# Reading a nanobody's interface, one variant at a time

The target is an IclR-like helix-turn-helix domain-containing protein from Acidobacteriota; the binder is a nanobody.

Target sequence: MPCMNNNGEITEMARKILTAMSESASLPEIAAKTDVPLYRIRGAVRELVEAGLAAEQDQNYVITEIGAAALKKSGISL

Starting binder sequence: QVQLVESGGGLVQPGRSLRLSCAASGYISSLSAMAWYRQAPGKQRELVASIIGSGGINYADSVKGRFTISRDNGKNTVYLQMNSLKPEDTAVYYCNVGVLDYWGQGTQVTVSS

Here is the predicted structure of the unmutated complex.
Amino acid sequence: MPCMNNNGEITEMARKILTAMSESASLPEIAAKTDVPLYRIRGAVRELVEAGLAAEQDQNYVITEIGAAALKKSGISL
Amino acid sequence: QVQLVESGGGLVQPGRSLRLSCAASGYISSLSAMAWYRQAPGKQRELVASIIGSGGINYADSVKGRFTISRDNGKNTVYLQMNSLKPEDTAVYYCNVGVLDYWGQGTQVTVSS
């Protein structure tokens, strides 16, 4: 499931996931907050980490400064 | 495994321009974000500009309209064109790629009359 379009703009799913990790959160917590099945969350979060929009710390995930900037551009403030 | 080399810094007068370059060695995904940060003495490092893919560009409010980030497809190089430079832009500028573990050594930019 792509989290970014060809322009590098984040998708609606990516916005929901990044918002759910505004404070450090586990994959199950993100799945619960977004109401998205865990297996889809795993793939989406991996894409976000590889892109630099999310960071992993001790099996939890948190939005990066780059991710927060992308949310702000899309009109969502944390 | 990835090395980043910043260049293009220097001493310039207010109102002048500089162009920073960051060349990466090693593999970097075309979807990995590339970014410029800066750190002035006694201050925390701050995000200046980021580019995701070919067009997911963001700027700090303090540099909007003056700075332009761009990315050279296929060369793993990111640029920061800095126009209308001000003394408050004085800082060491760092390039970052993808995860926060990939940083360059930094290039000094000094804007002084």
């Amino acid at each position: 499931m792509p989290c970014m379009n060809n322009n590098g703009e984040i998708t609606e799913m990516a916005r929901k996931i990044l918002t759910a990790m505004s404070e450090s959160a586990s994959l199950p917590e993100i799945a619960a907050k977004t109401d998205v099945p865990l297996y889809r969350i795993r793939g989406a979060v991996r894409e976000l980490v590889e892109a630099g929009l999310a960071a992993e710390q001790d099996q939890n995930y948190v939005i990066t400064e780059i991710g927060a900037a992308a949310l702000k551009k899309s009109g969502i403030s944390l | 495994q990835v090395q980043l080399v910043e260049s293009g810094g220097g001493l310039v007068q207010p109102g002048r321009s500089l162009r920073l370059s960051c060349a990466a060695s090693g593999y970097i995904s075309s979807l990995s974000a590339m970014a410029w940060y800066r750190q002035a003495p006694g201050k925390q490092r701050e995000l200046v500009a980021s580019i995701i893919g070919s067009g997911g560009i963001n700027y700090a409010d303090s540099v909007k309209g003056r700075f332009t980030i761009s990315r050279d497809n296929g060369k793993n190089t990111v640029y920061l064109q800095m126009n209308s430079l001000k003394p408050e832009d004085t800082a060491v500028y760092y390039c970052n790629v993808g995860v926060l573990d990939y940083w360059g050594q930094g290039t000094q930019v000094t804007v002084s009359s």

Every structure and every outcome below is a computer prediction; nothing here was measured in an assay. Residues are numbered straight along each chain as shown.

## L31->K, N58->V and V99->P

Explain what L31->K, N58->V and V99->P, made together, do to the binding of the binder. The baseline here is the starting design. The three positions sit in CDR1, CDR2 and CDR3, but the model cannot place this baseline reliably on the target, so the old residues have no contacts worth reading.

The variant is predicted to bind better, and it becomes the new baseline. The binder's V58 now rests against A69 and K73 of the target, P99 lies against the target's E50, and K31 only grazes M4 and A51. A likely reason is that valine, being nonpolar, suits the alanine better than asparagine did, though the three mutations cannot be told apart.

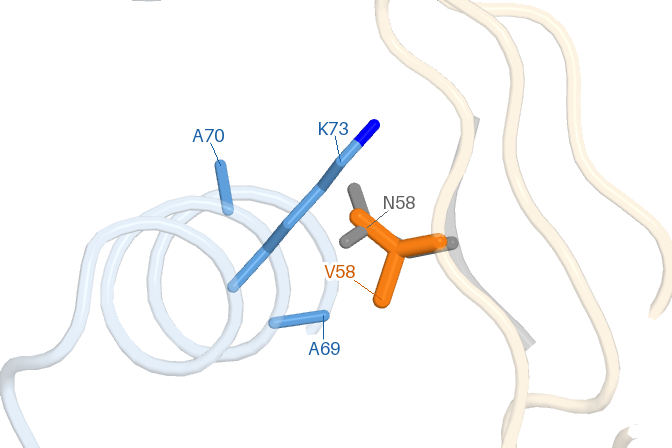
The N58->V mutation in the binder's CDR2, with the old side chain in gray, the new one in orange, and the target's A69, A70 and K73 in blue. Dashes in these pictures mark polar contacts in a single prediction; the discussion ignores those that don't recur across predictions.

## G55->A and D101->N

If you can, please tell me: with the G55->A and D101->N variant, does the binder become less sticky toward the target? In the baseline, the binder's G55, in CDR2, shares a backbone-to-backbone hydrogen bond with the target's N7. D101, in CDR3, has no steady contact with the target.

No, it is predicted to become stickier, and both mutations are carried forward. A55 keeps the bond to N7, touches N7 and E9 with its side, and adds a hydrogen bond from its own backbone to K73. N101 still contacts nothing steadily. The small methyl group of alanine probably adds contact without crowding the loop. One contact is lost, between the binder's A35 and the target's I66.

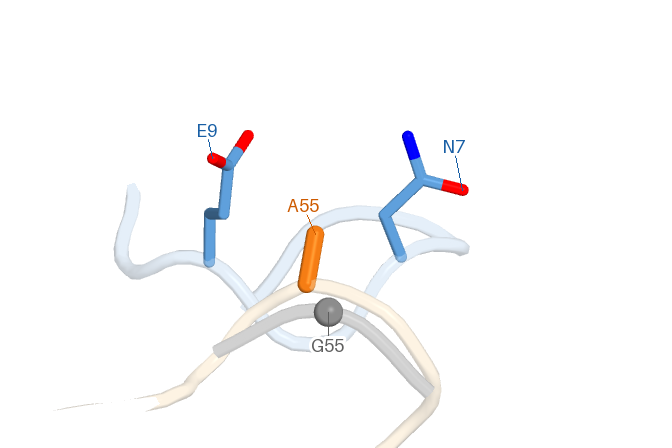
The G55->A mutation in the binder's CDR2, beside the target's N7 and E9.

## A55->H, G56->T and V58->L

Which direction does binding move with A55->H, G56->T and V58->L? All three lie in CDR2. In the baseline, A55 has the N7, E9 and K73 contacts just described, G56 makes a backbone-to-backbone hydrogen bond with the target's N7, and V58 sits against A69.

Downward, by prediction, so the baseline stays as it was. There are gains: T56 uses its side chain to hydrogen-bond the backbone of N7 and G8, and L58 reaches K73 as well as A69. But H55 loses E9 and the bond to K73, and elsewhere the salt bridge between the binder's D61 and the target's K72 disappears. Losing that pairing of opposite charges may be part of the cost, though the contacts do not settle which mutation is to blame.

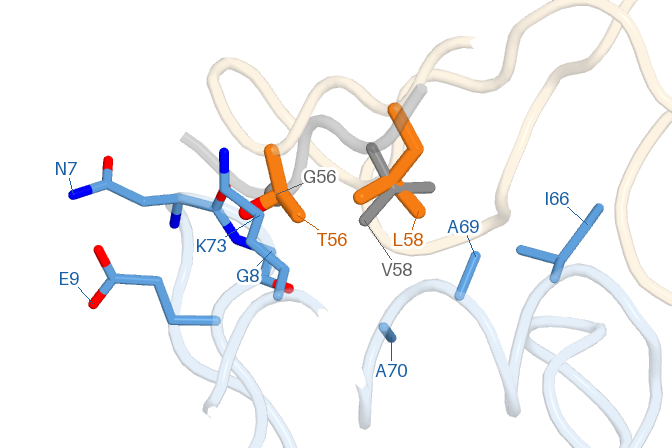
The G56->T and V58->L mutations, with the target's N7, G8, E9, I66, A69, A70 and K73.

## S32->A, G56->N and I57->Q

I am working through a panel of designs and would really appreciate your view: do S32->A, G56->N and I57->Q make the binder stick better to the target? In the baseline, S32, in CDR1, uses its side chain to hydrogen-bond the backbone of the target's E50. In CDR2, G56 has its backbone bond with N7, and the backbone of I57 bonds to K73.

Yes, the prediction is a large improvement, and all three mutations join the baseline. N56 keeps the bond with N7, and its side chain now hydrogen-bonds the backbone of G8 and also K73, while lying against G8 and E9. Q57 keeps the backbone bond to K73. A32 merely skims E50 and A51, so a hydrogen bond is given up there. The polar side chain of asparagine, which glycine lacks, is the likeliest source of the gain, but it was not tested alone.

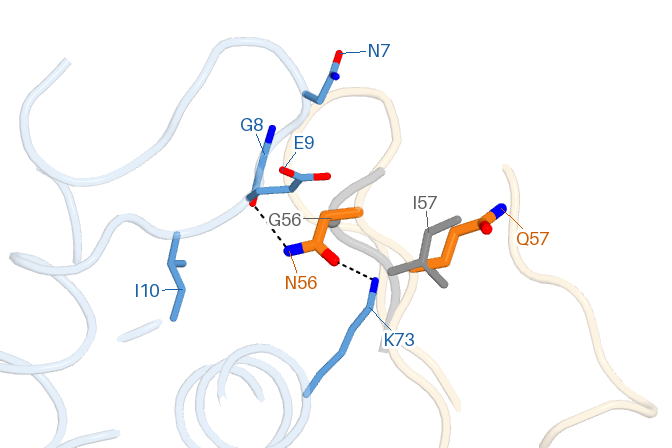
The G56->N and I57->Q mutations, with the target's N7, G8, E9, I10 and K73.

## N56->D, G98->Q and P99->G

True or false: N56->D, G98->Q and P99->G together would boost the binder's affinity for the target. N56 has the hydrogen bonds just described. In CDR3, G98 lightly touches the target's A51, G52 and I66, while P99 nestles against E50, A51 and G52.

False; predicted affinity drops sharply, and the baseline stands. D56 gains a salt bridge with K73 but loses its hydrogen bonds with N7 and G8. Q98 finds E50, while G99 just brushes G52 and I66. Aspartate's charge does pair with the lysine, yet that seems not to repay the lost hydrogen bonds and the lost proline contact.

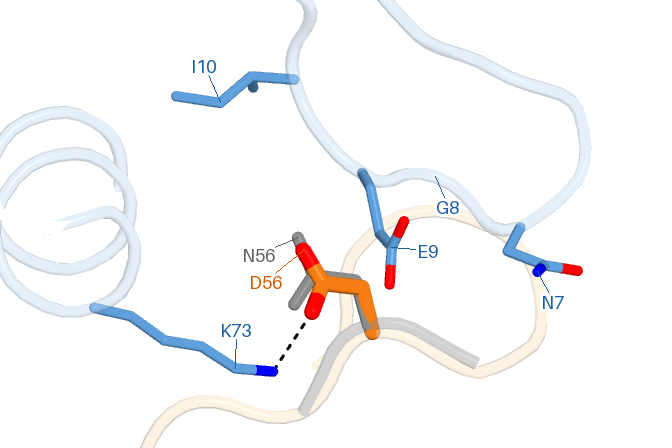
The N56->D mutation, with the target's N7, G8, E9, I10 and K73.

## I52->W, S54->V and G98->I

Would I52->W, S54->V and G98->I be a step backward for this binder? I52, in CDR2, fits against the target's G8, L53 and I66. S54, nearby, grazes N6 and N7, and G98 has its light CDR3 contacts with A51, G52 and I66.

Yes, predicted binding worsens greatly, and the baseline is kept. The model no longer finds a trustworthy placement for the binder, so there are no new contacts to interpret. All three new side chains are larger, and crowding is a fair guess, but no more than that.

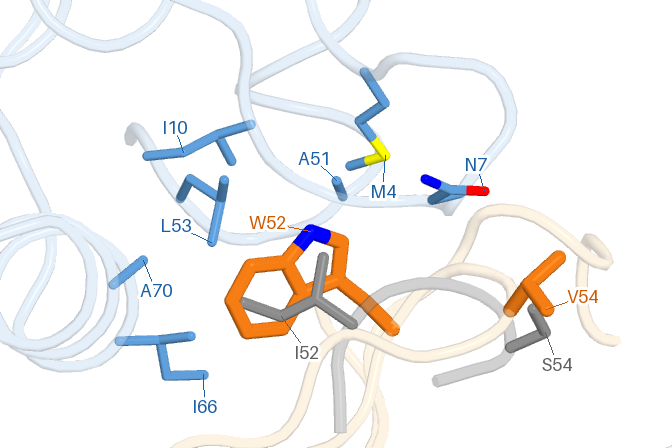
The I52->W and S54->V mutations, with the target's M4, N7, I10, A51, L53, I66 and A70.

## A35->L, S54->A and P99->W

Explain what A35->L, S54->A and P99->W do to the binding of the binder. A35, at the end of CDR1, sits against the target's I66; S54 grazes N6 and N7; P99 covers E50, A51 and G52.

They are predicted to impair it severely, and the baseline does not change. Again the binder's position on the target becomes uncertain, which leaves the contacts silent. Leucine and tryptophan are both much bulkier than the residues they replace, so one or both may not fit.

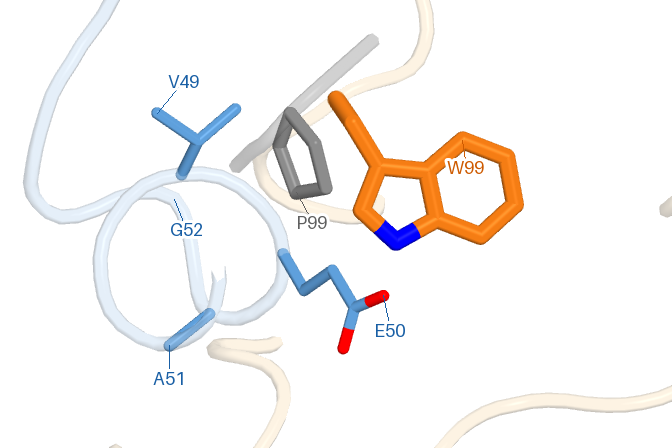
The P99->W mutation in CDR3, with the target's V49, E50, A51 and G52.

## S50->F and P99->Q

If you can, please tell me: with the S50->F and P99->Q variant, does the binder become less sticky toward the target? S50, at the start of CDR2, lies against the target's I66, and P99 holds its place by E50, A51 and G52.

Yes, much less sticky, according to the prediction, so neither mutation is kept. F50 spreads over I66, A69 and A70, but Q99 touches only V49. The binder's A35 and I52 both lose I66, and V58 loses A69. The large aromatic ring may push these neighbors away, gaining its own contacts at their expense.

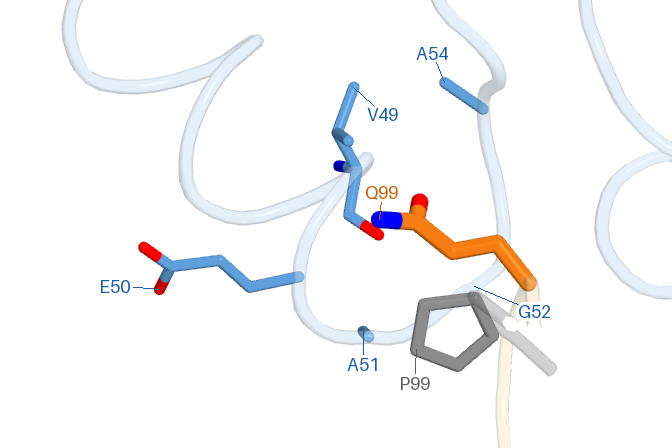
The P99->Q mutation, with the target's V49, E50, A51, G52 and A54.

## S54->R, Q57->R and G98->L

Which direction does binding move with S54->R, Q57->R and G98->L? S54 and G98 make only light contacts, with N6 and N7 and with A51, G52 and I66 respectively. Q57 bonds to the target's K73 through its backbone.

Downward in the prediction, and the baseline remains. R54 still only skims the loop, now including G8, and R57 keeps the backbone bond. L98 settles against T64 and I66, but V58 loses A70, and P99 trades A51 for V49. Placing a positively charged arginine near K73 may be unfavorable, since like charges repel.

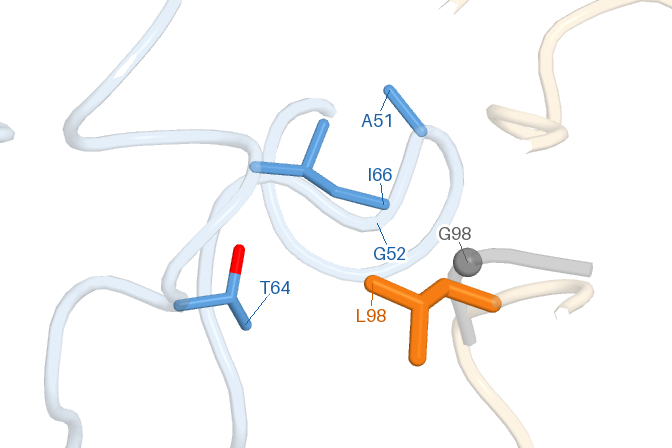
The G98->L mutation, with the target's A51, G52, T64 and I66.

## K31->S, G53->E and S54->H

I am working through a panel of designs and would really appreciate your view: do K31->S, G53->E and S54->H make the binder stick better to the target? K31, in CDR1, lies along the target's E50. In CDR2, G53 brushes N7 and G8, and S54 brushes N6 and N7.

No, binding is predicted to get worse, and the baseline holds. E53 makes fuller contact with N7 and G8, and H54 changes little. S31, however, only skims E50 and A51, and A55 loses its backbone bond with N7. Serine has no positive charge to set against the glutamate, which may explain part of the loss.

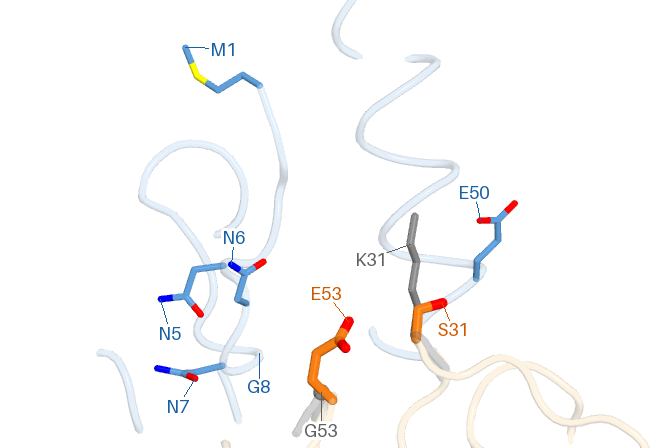
The K31->S and G53->E mutations, with the target's M1, N5, N6, N7, G8 and E50.

## I52->F, G53->L and G98->N

True or false: I52->F, G53->L and G98->N would boost the binder's affinity for the target. I52 fills the space by G8, L53 and I66, while G53 and G98 touch the target only lightly.

False; the predicted affinity falls a long way, and the baseline is unchanged. The model loses its firm placement of the binder, so it shows no contacts that could explain the result. The added size at all three positions is a possible cause.

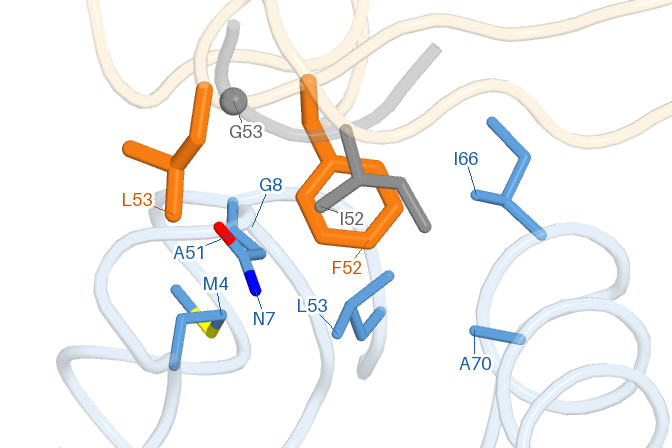
The I52->F and G53->L mutations, with the target's M4, N7, G8, A51, L53, I66 and A70.

## A32->I, A35->G and Q57->L

Would A32->I, A35->G and Q57->L be a step backward for this binder? A32 skims the target's E50 and A51, A35 rests on I66, and the backbone of Q57 bonds to K73.

Yes, a large one by prediction, and none of the three is adopted. I32 touches no more than A32 did, and L57 keeps the backbone bond. G35 has no steady contact at all, V58 loses A70, and P99 loses A51 and G52. Glycine has no side chain to offer I66, which probably contributes. A new bond from the backbone of the binder's L47 to E65 does not make up for it.

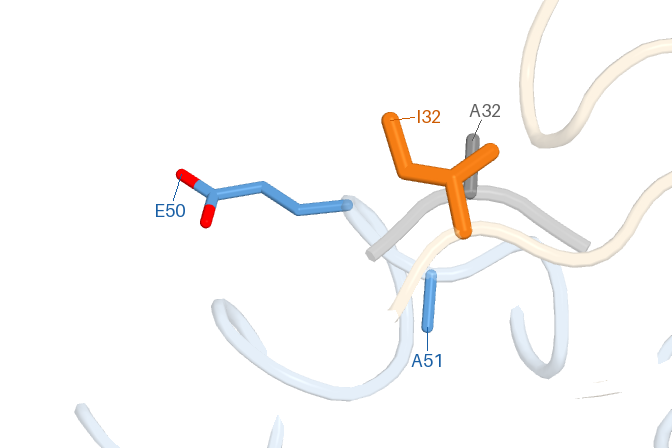
The A32->I mutation in CDR1, with the target's E50 and A51.

## S54->A, V58->I and G98->S

Explain what S54->A, V58->I and G98->S do to the binding of the binder. V58 lies against the target's A69, A70 and K73; S54 and G98 make their usual light contacts.

They are predicted to impair it, and the baseline stays. I58 keeps both alanines but loses K73, and S98 sits more firmly on G52. Meanwhile A35 loses I66, and P99 loses A51 and G52. Isoleucine is only slightly larger than valine, so size alone is a weak explanation, and the contacts do not say which mutation matters most.

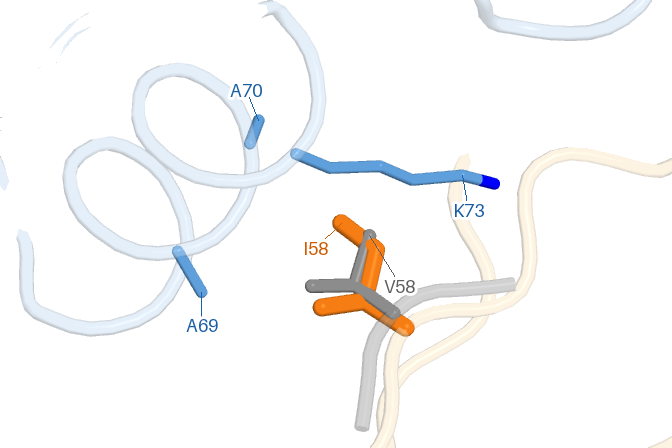
The V58->I mutation, with the target's A69, A70 and K73.

## K31->W, G53->S and N56->R

If you can, please tell me: with the K31->W, G53->S and N56->R variant, does the binder become less sticky toward the target? K31 lies along E50, G53 brushes N7 and G8, and N56 has its hydrogen bonds with N7, G8 and K73.

Yes, far less sticky in the prediction, so the baseline is retained. No dependable placement survives, and the new contacts cannot be read. Arginine at 56 would bring a positive charge toward K73, a plausible source of repulsion.

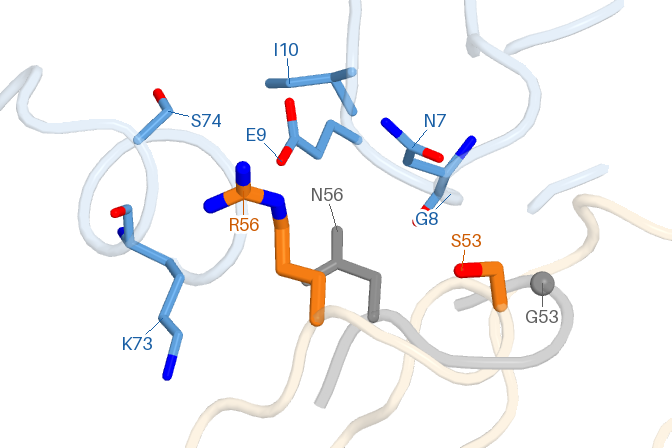
The G53->S and N56->R mutations, with the target's N7, G8, E9, I10, K73 and S74.

## I52->S and Q57->V

Which direction does binding move with I52->S and Q57->V? I52 fits against G8, L53 and I66, and Q57 bonds to K73 through its backbone.

Steeply downward, the model predicts, and the baseline carries on. The binder's placement is lost once more. Serine is small and polar, so it probably makes a poor partner for the nonpolar L53 and I66, though Q57->V may share the blame.

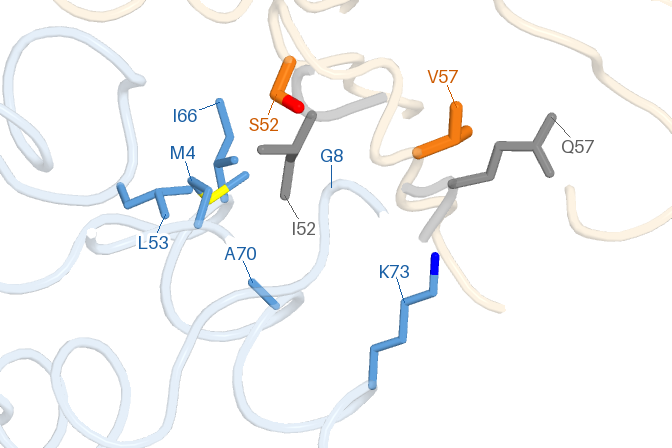
The I52->S and Q57->V mutations, with the target's M4, G8, L53, I66, A70 and K73.

## A32->L, I52->L and V58->F

I am working through a panel of designs and would really appreciate your view: do A32->L, I52->L and V58->F make the binder stick better to the target? A32 skims E50 and A51, I52 touches G8, L53 and I66, and V58 covers A69, A70 and K73.

No, predicted binding becomes much worse, and the baseline is kept. L32 adds nothing, L52 exchanges I66 for M4, and F58 keeps A69 but swaps A70 and K73 for K72. The salt bridge from D61 to K72 is gone, as is the backbone bond between A55 and N7. The bulky phenylalanine may disturb its surroundings.

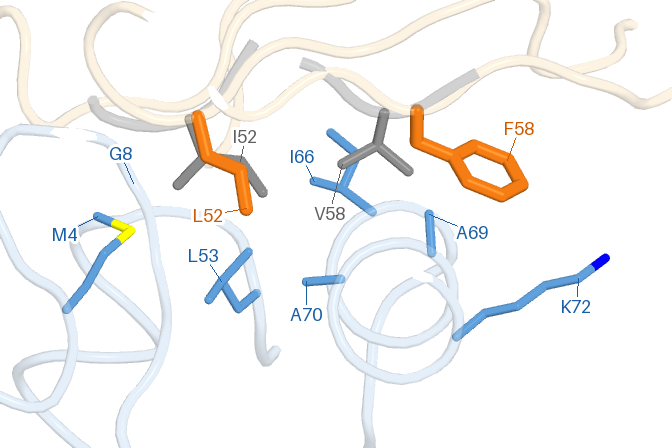
The I52->L and V58->F mutations, with the target's M4, G8, L53, I66, A69, A70 and K72.

## A32->S and V58->N

True or false: A32->S and V58->N would boost the binder's affinity for the target. A32 has only its faint contact with E50 and A51, and V58 its place by A69, A70 and K73.

False; affinity is predicted to go down, and the baseline stands. S32 does hydrogen-bond the backbone of E50 through its side chain, but N58 loses A70, N56 loses E9, and P99 loses A51. Polar asparagine is probably a poorer match than valine for the alanines.

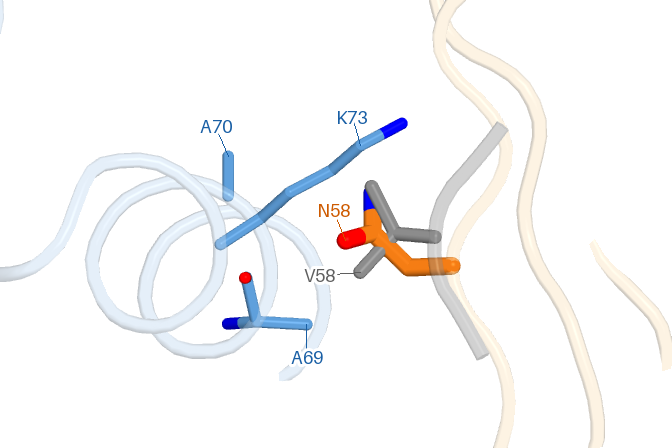
The V58->N mutation, with the target's A69, A70 and K73.

## The best design and what this target wants

The best design overall is the baseline set by S32->A, G56->N and I57->Q, which also carries L31->K, N58->V, V99->P, G55->A and D101->N. It is predicted to bind far better than the starting design.

Final binder sequence: QVQLVESGGGLVQPGRSLRLSCAASGYISSKAAMAWYRQAPGKQRELVASIIGSANQVYADSVKGRFTISRDNGKNTVYLQMNSLKPEDTAVYYCNVGPLNYWGQGTQVTVSS

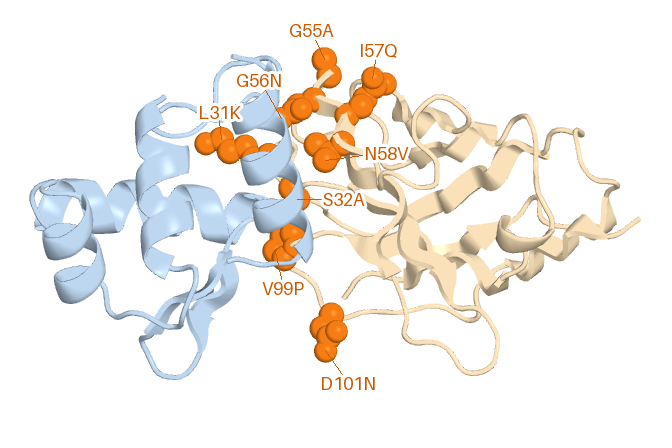
The whole final complex, with the target in pale blue, the binder in pale orange, and the side chains that differ from the start as orange spheres.

The predictions favor a binder whose CDR2 does most of the work. Position 52 wants a medium-sized nonpolar side chain: isoleucine meets G8, L53 and I66, and every variant replacing it, with W, F, S or L, does much worse. Position 58 wants valine against A69, A70 and K73; L, I, F and N all appear in losing variants. Position 56 favors a neutral polar side chain that can hydrogen-bond near G8 and K73. Asparagine does this, whereas the charged D and R come with large losses.

Around this core, small residues seem to suit positions 35 and 50, which face I66. In CDR3, proline at 99 sits well by E50, A51 and G52, and G, W and Q all accompany large losses. Lysine at 31 offers a charge to E50, and D61 pairs with K72, so both are worth keeping.

What to avoid, then, is bulk at 50 and 52, added positive charge near K73, and any new contact bought by disturbing several old ones. These lessons keep some doubt, because every variant changed at least two residues at once and no mutation was judged alone.